Fitting a Minibinder to a Streptomyces CdiI Immunity Protein Domain

The site on this target, a CdiI immunity protein domain-containing protein from an unclassified Streptomyces, poses a problem of mixed chemistry. Its Tyr12, Tyr24, Cys32 and Tyr36 offer surfaces to pack against, while its Glu16, Arg17 and Glu20 place opposite charges close together. A binder must cover the former without stranding the latter. All structures and binding effects here come from computation, not measurement.

Target sequence: MNPHVRNFFRVYLDLERGYENTGYLRPTLLSCKDSYVDLIRTGFEQIMSDTDFGPAEYEGLTDIEFPDKETLDAYLQDMYDYLFGDAPEQPMPPGQPESPDHLLHRRTPA

Starting binder: SIIYKLKGMSKEEILQIVEEQGPLPVGYLVHRQMFPGKPPKNIEATYDEKEKVVRMNLDGVEVEVPLDNN

Computed backbone of the complex, before any changes:
Amino acid sequence: MNPHVRNFFRVYLDLERGYENTGYLRPTLLSCKDSYVDLIRTGFEQIMSDTDFGPAEYEGLTDIEFPDKETLDAYLQDMYDYLFGDAPEQPMPPGQPESPDHLLHRRTPA
Amino acid sequence: SIIYKLKGMSKEEILQIVEEQGPLPVGYLVHRQMFPGKPPKNIEATYDEKEKVVRMNLDGVEVEVPLDNN
């Protein structure tokens, strides 16, 4: 796997940042040097055709669990379309960092 | 200008970003920490190699991130 794409997953798409829907990801990537952006684009294209890159490999980089390779590949394709194509919205990974059934109420400190 | 220390990143990691990705991503990362939930409008950033500082303008706010070990 391309080491630049590996680092991109760890820094921008990991459990701490991968569920954020603030609109920062595309502008952040496109603010990088053109050569870096090209390496990430090419790296996504390679990974999306890689039969050996699956949920276990992705979870090792991001701590985000995908149920199967088909779901992961669809997410990566949607991410590619967002970052490099015309898709207007950033895709979200499945699930959440905490249990959704136990988010009924939370206390915030003053 | 404001002197800012990016949380969760070492000076060495930030320098690596500057060298590999350019200085502008540092501006976006800092903006996100300083103004959480506010979408960026105008981000500018440059790297001053002599002073070893990333200088940025974040929606009109001048910010510096020193990368020297001082």

The 70-residue binder meets the site mainly through its first two helices and the following loop. Residues below are the binder's unless assigned to the target. Each round edits the working design, the best so far, and is compared with it.

Round 1. Tyr28 to Trp accompanies Lys38 to Arg. Tyr28 packs on target Pro27 and Thr28, and the Lys38 backbone hydrogen-bonds to target Tyr24. This form is predicted to grip the target about as tightly, and is not adopted. Trp28 trades target Pro27 for Tyr24, while Arg38 makes no lasting contact and Arg32 leaves target Tyr24. Gains and losses may cancel.

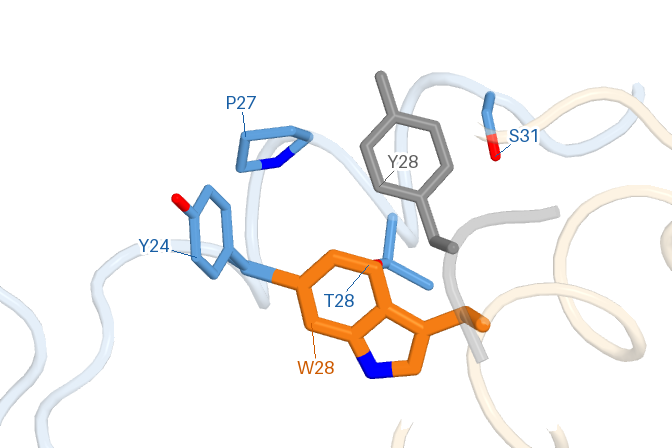
Tyr28 to Trp near target Tyr24, Pro27 and Thr28, with the old side chain gray, the new one orange and target residues blue. The close-ups each come from a single predicted structure, whose polar contacts are dashed; the description keeps to bonds found in a majority of the models.

Round 2. Pro25, which rests on target Cys32, and Lys38, whose backbone bonds to target Tyr24, both become Glu. Predicted affinity is compromised. No reliable bound arrangement emerges. A carboxylate may suit the cysteine surface poorly, but either edit could be responsible.

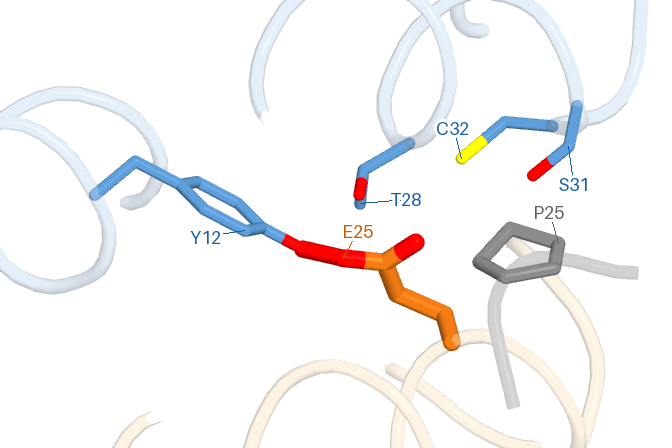
Pro25 to Glu near target Tyr12 and Cys32.

Round 3. Leu24 to Val shortens a second-helix side chain lying against target Ser31. The computed effect on binding is favorable, and Val24 enters the working design. It touches the same serine, so the contacts leave the gain unexplained; a compact side chain may simply fit better.

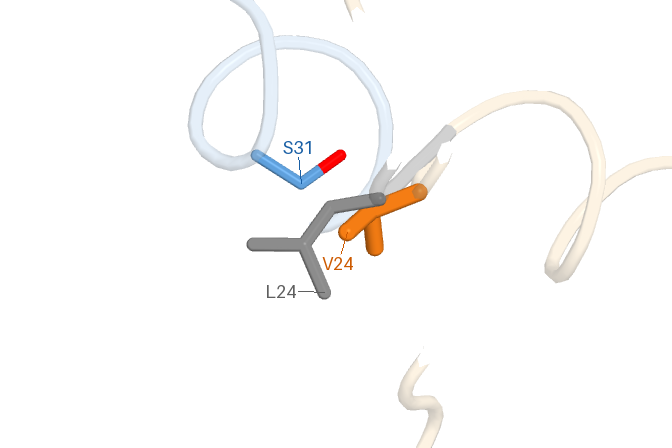
Leu24 to Val beside target Ser31.

Round 4. Met9 to Arg accompanies Gln21 to Phe. Met9, in a loop, grazes target Val11. Gln21, in the first helix, hydrogen-bonds to target Tyr12 and Tyr36, packs on target Cys32 and Tyr36, and pairs backbones with target Lys33. The modelled grip is much weaker, with no dependable pose. Phenylalanine cannot make glutamine's side-chain hydrogen bonds, a likely cause, although Arg9 may contribute.

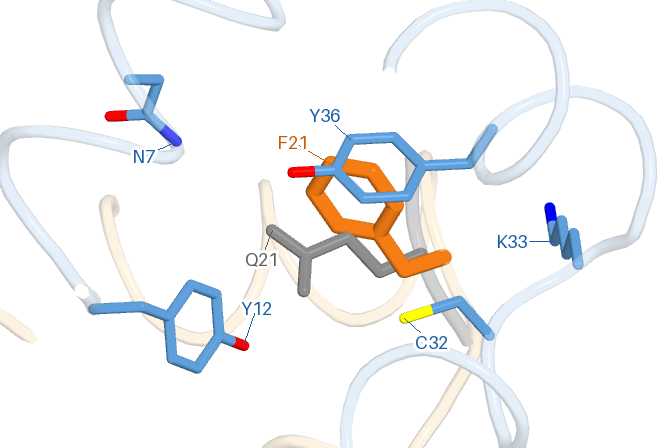
Gln21 to Phe, overlaid on the earlier pose, near target Tyr12, Cys32, Lys33 and Tyr36.

Round 5. Met9 to Trp and Val18 to Asp alter residues that only brush target Val11 and Lys33, respectively. Predicted affinity falls, and the binder's placement becomes uncertain. Such light contacts explain little; aspartate, a poor helix former, might unsettle the first helix.

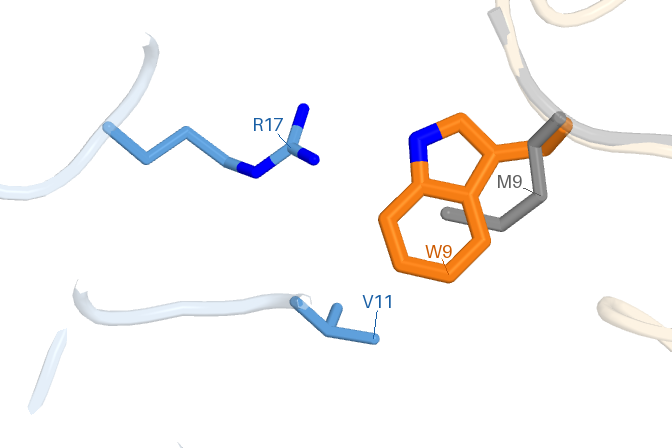
Met9 to Trp, overlaid on the earlier pose, near target Val11 and Arg17.

Round 6. Glu19 to Gln neutralizes a residue whose backbone hydrogen-bonds to target Lys33, and Val24 to Leu restores the longer side chain against target Ser31. The computed effect is detrimental. Both contacts persist. Reversing round 3 could suffice, though losing a negative charge near the lysine may also matter.

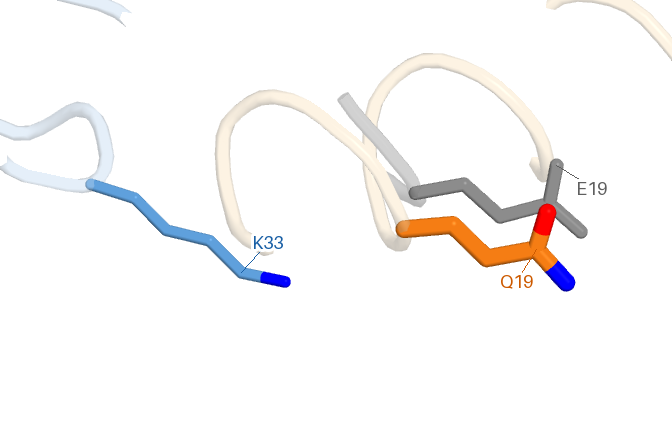
Glu19 to Gln beside target Lys33.

Round 7. Pro25 to Glu is now made alone, replacing the ring that rests on target Cys32. This form is expected to grip far less tightly, and no convincing pose is found. This edit is therefore damaging by itself, probably because a flexible, charged chain replaces a compact, nonpolar ring.

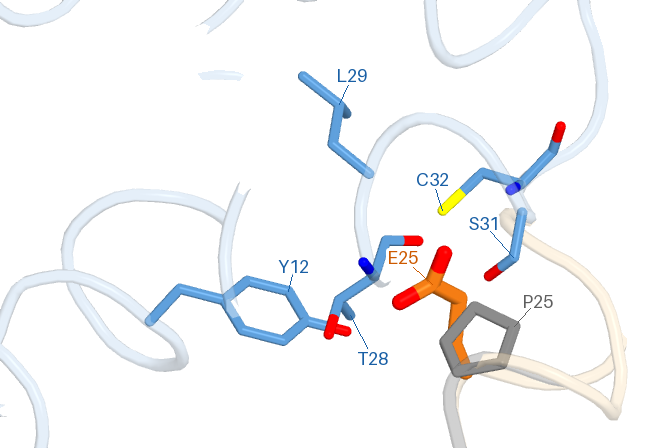
Pro25 to Glu, overlaid on the earlier pose, near target Tyr12, Thr28, Ser31 and Cys32.

Round 8. Gln21 to Asn shortens the side chain linking target Tyr12 and Tyr36, while Pro40 to Phe replaces a loop residue packed on target Tyr24. Predicted affinity is severely compromised. The complex has no trustworthy arrangement. The shorter amide may not reach both tyrosines, or the loop may need proline's rigidity.

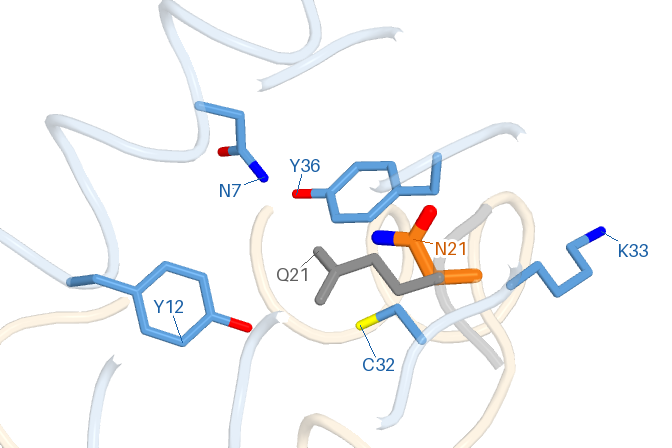
Gln21 to Asn near target Tyr12, Cys32, Lys33 and Tyr36.

Round 9. Pro40 to Glu changes only the loop residue lying on target Tyr24. The modelled effect on binding is unfavorable. Glu40 still meets that tyrosine but sits near target Glu20, and Tyr28 loses target Pro27. Repulsion between the carboxylates is a plausible cause.

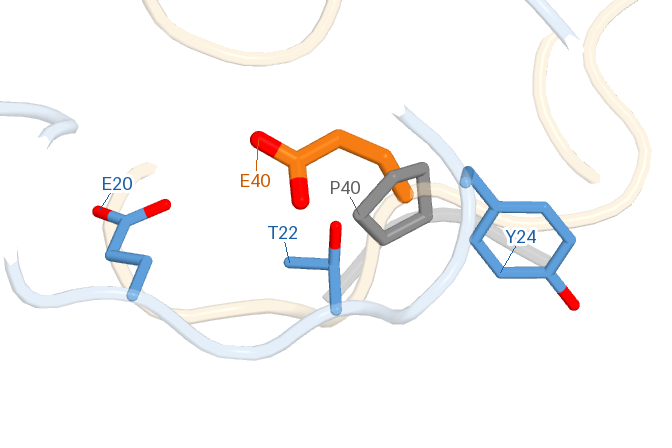
Pro40 to Glu near target Glu20, Thr22 and Tyr24, with the old binder overlaid on the new pose.

Round 10. Lys7 to Arg accompanies Glu20 to Thr. Lys7 has no regular target contact, and Glu20 only skims target His4, Lys33 and Tyr36. This form is predicted to grip more tightly, and both edits are kept. Thr20 packs on target His4, while Arg7 stays out of contact. The new packing is the likelier explanation, though neither edit is tested alone.

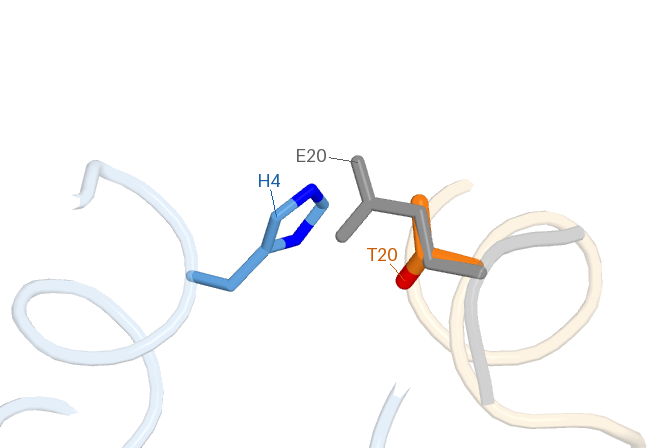
Glu20 to Thr beside target His4.

Round 11. Lys38 to Arg alters a residue now just grazing target Thr22, and Asp68 to Ser a loop residue off the interface. Computed affinity declines. Arg38 grazes the same threonine and Ser68 remains uninvolved, so the contacts offer no explanation.

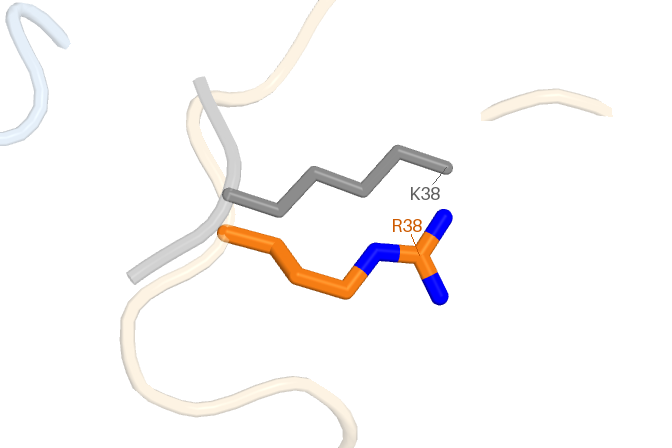
Lys38 to Arg, with no target residue close enough to draw.

Round 12. Glu13 to Asp shortens a first-helix residue without a target partner, and Pro25 to Val replaces the ring on target Cys32. The predicted effect is strongly detrimental, leaving no credible pose. Valine is nonpolar, so proline's shape or backbone constraint may matter too, although Asp13 could share the blame.

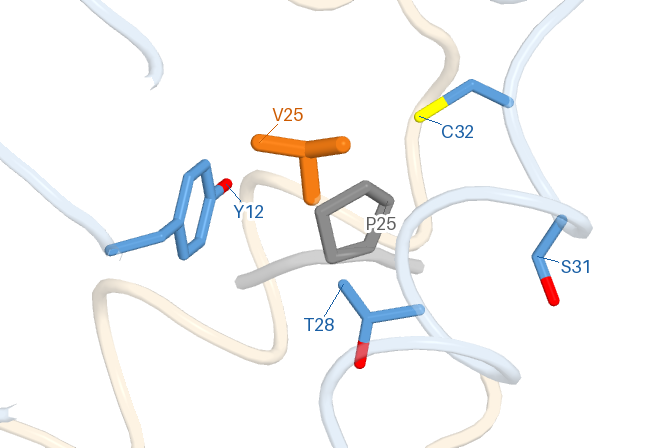
Pro25 to Val near target Tyr12, Ser31 and Cys32.

Round 13. Gly37 to Gln and Pro39 to His change two loop residues that lightly touch target Thr22. The expected grip is much looser. Gln37 loses contact, His39 skims target Thr22 and Tyr24, and Arg32 loses its hydrogen bond to the target Glu16 backbone and its packing on target Arg17. The original loop shape may help position Arg32.

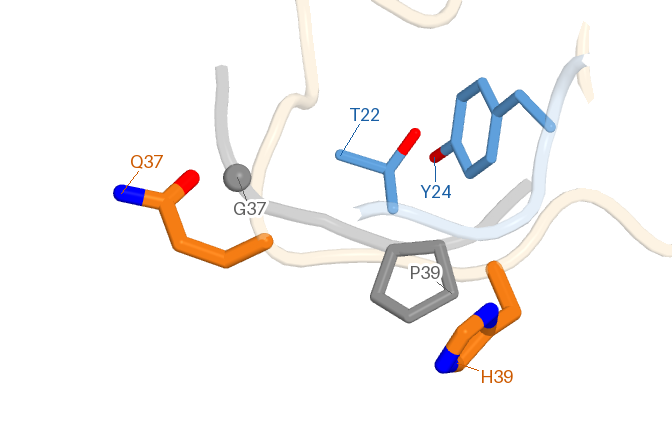
Pro39 to His and Gly37 to Gln near target Thr22 and Tyr24.

Round 14. Gln33 to Glu charges a second-helix residue with no steady partner, and Lys38 to Arg again alters the residue grazing target Thr22. Predicted affinity improves, and both edits join the working design. Glu33 lightly touches target Arg17, while Arg38 adds no contact. Charge attraction is a reasonable inference, since Arg38 brought no gain in earlier pairings.

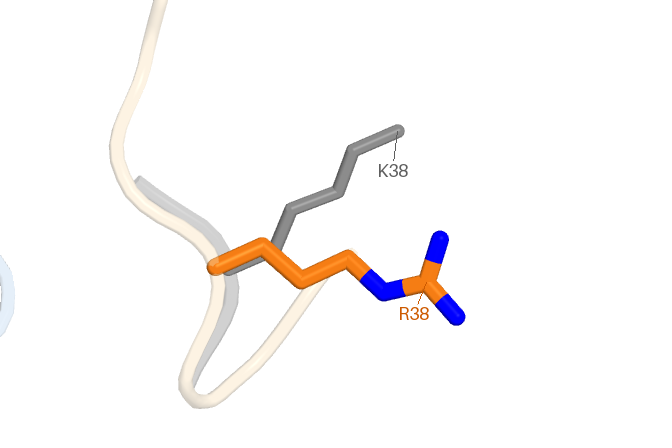
Lys38 to Arg, with no target residue within drawing range.

Round 15. Pro25 to Ala trims the residue on target Cys32, and Arg32 to Trp removes a positive charge. Arg32 forms salt bridges with target Glu16 and Glu20, hydrogen-bonds to the former's backbone, and packs on target Tyr24 and, despite their like charges, Arg17. The computed effect is severely detrimental. Trp32 retains only target Arg17, Ala25 scarcely reaches the cysteine, and Gln21 loses its target Tyr12 packing and Tyr36 hydrogen bond. Lost salt bridges and lost packing probably both count.

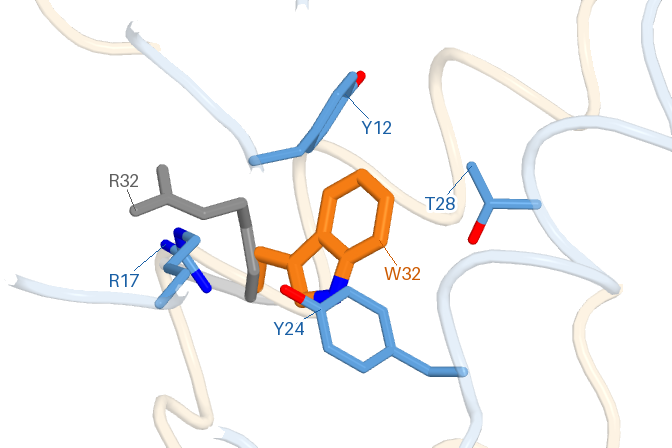
Arg32 to Trp near target Tyr12, Arg17, Tyr24 and Thr28, with the old binder overlaid on the new pose.

Round 16. Leu29 to Phe enlarges a second-helix residue packed on target Tyr12 and Arg17. This form is predicted to grip much less tightly. Phe29 adds target Val11, and Arg32 and Pro39 gain packing. However, Gln21 loses its target Tyr12 packing and Tyr36 hydrogen bond, and Tyr28 leaves target Pro27. The ring seems to gain contacts by displacing more valuable ones.

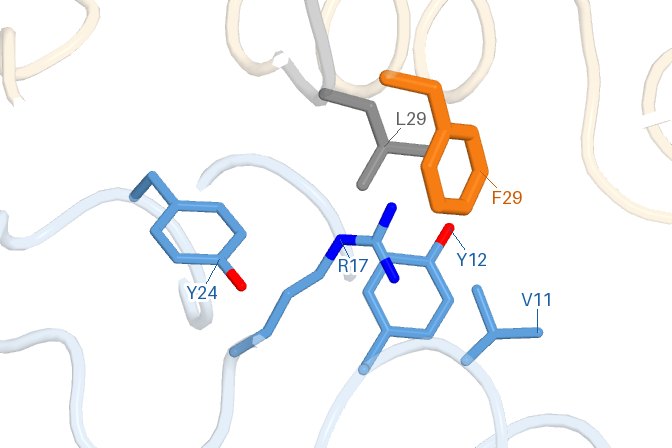
Leu29 to Phe near target Val11, Tyr12, Arg17 and Tyr24.

Round 17. Tyr28 to Phe removes a hydroxyl from the ring on target Pro27 and Thr28, while Leu29 to Pro replaces the side chain on target Tyr12 and Arg17. Modelled affinity drops sharply, with no well-defined pose. Proline lacks the backbone NH needed within a helix, making it the stronger suspect.

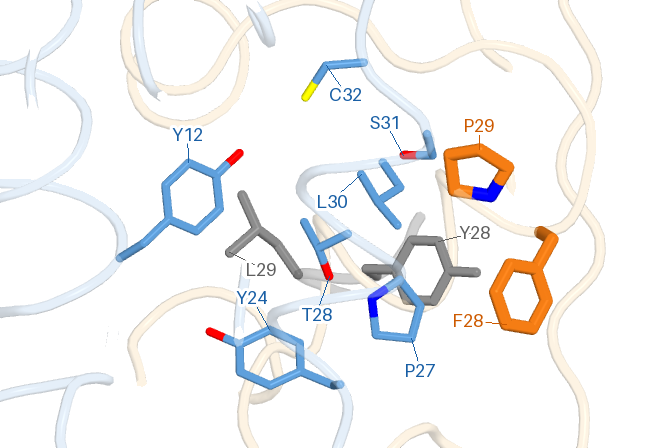
Tyr28 to Phe and Leu29 to Pro, overlaid on the earlier pose, near target Tyr12, Tyr24, Pro27 and Thr28.

Round 18. Ile3 to Thr, Ile43 to Val and Asp68 to Ser alter the first strand, the second strand and a loop, all without steady target contact. The predicted effect is favorable, and all three are kept. None of the new residues engages the target, so the contacts do not explain the gain.

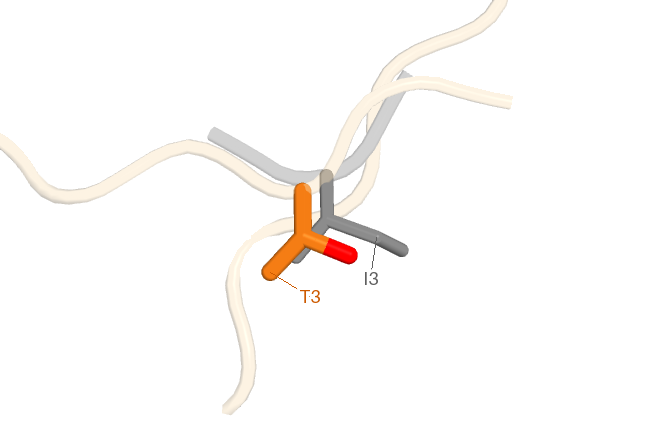
Ile3 to Thr, with no target residue near enough to show.

The design from round 18 is the best overall, carrying Thr3, Arg7, Thr20, Val24, Glu33, Arg38, Val43 and Ser68. It is predicted to bind far better than the start, with a confidently modelled interface.

Final binder: SITYKLRGMSKEEILQIVETQGPVPVGYLVHREMFPGRPPKNVEATYDEKEKVVRMNLDGVEVEVPLSNN

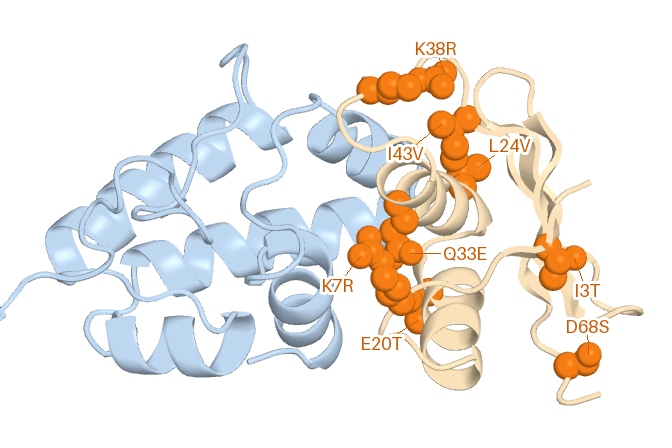
The final complex, with the target pale blue, the binder pale orange and side chains differing from the start as orange spheres.

The predictions favor keeping the interface core and refining its edges. Position 21 suits glutamine, whose amide reaches target Tyr12 and Tyr36, and position 32 suits arginine, which pairs with target Glu16 and Glu20. Between them, the preferred packing comes from proline at 25 on target Cys32, an aromatic ring at 28 over target Tyr24, Pro27 and Thr28, and leucine at 29 against target Tyr12 and Arg17. The backbones at 19 and 21 hold target Lys33, and Pro40 covers target Tyr24.

At the edges, the predictions favor compact valine at 24 and, less certainly, threonine at 20 and an acid at 33. They disfavor acids at 25 or 40, extra bulk at 29, and replacing Gly37 and Pro39 together. Proline within the second helix at 29 and substitutions at 21, 25 or 32 are also best avoided, though most of that evidence comes from paired edits.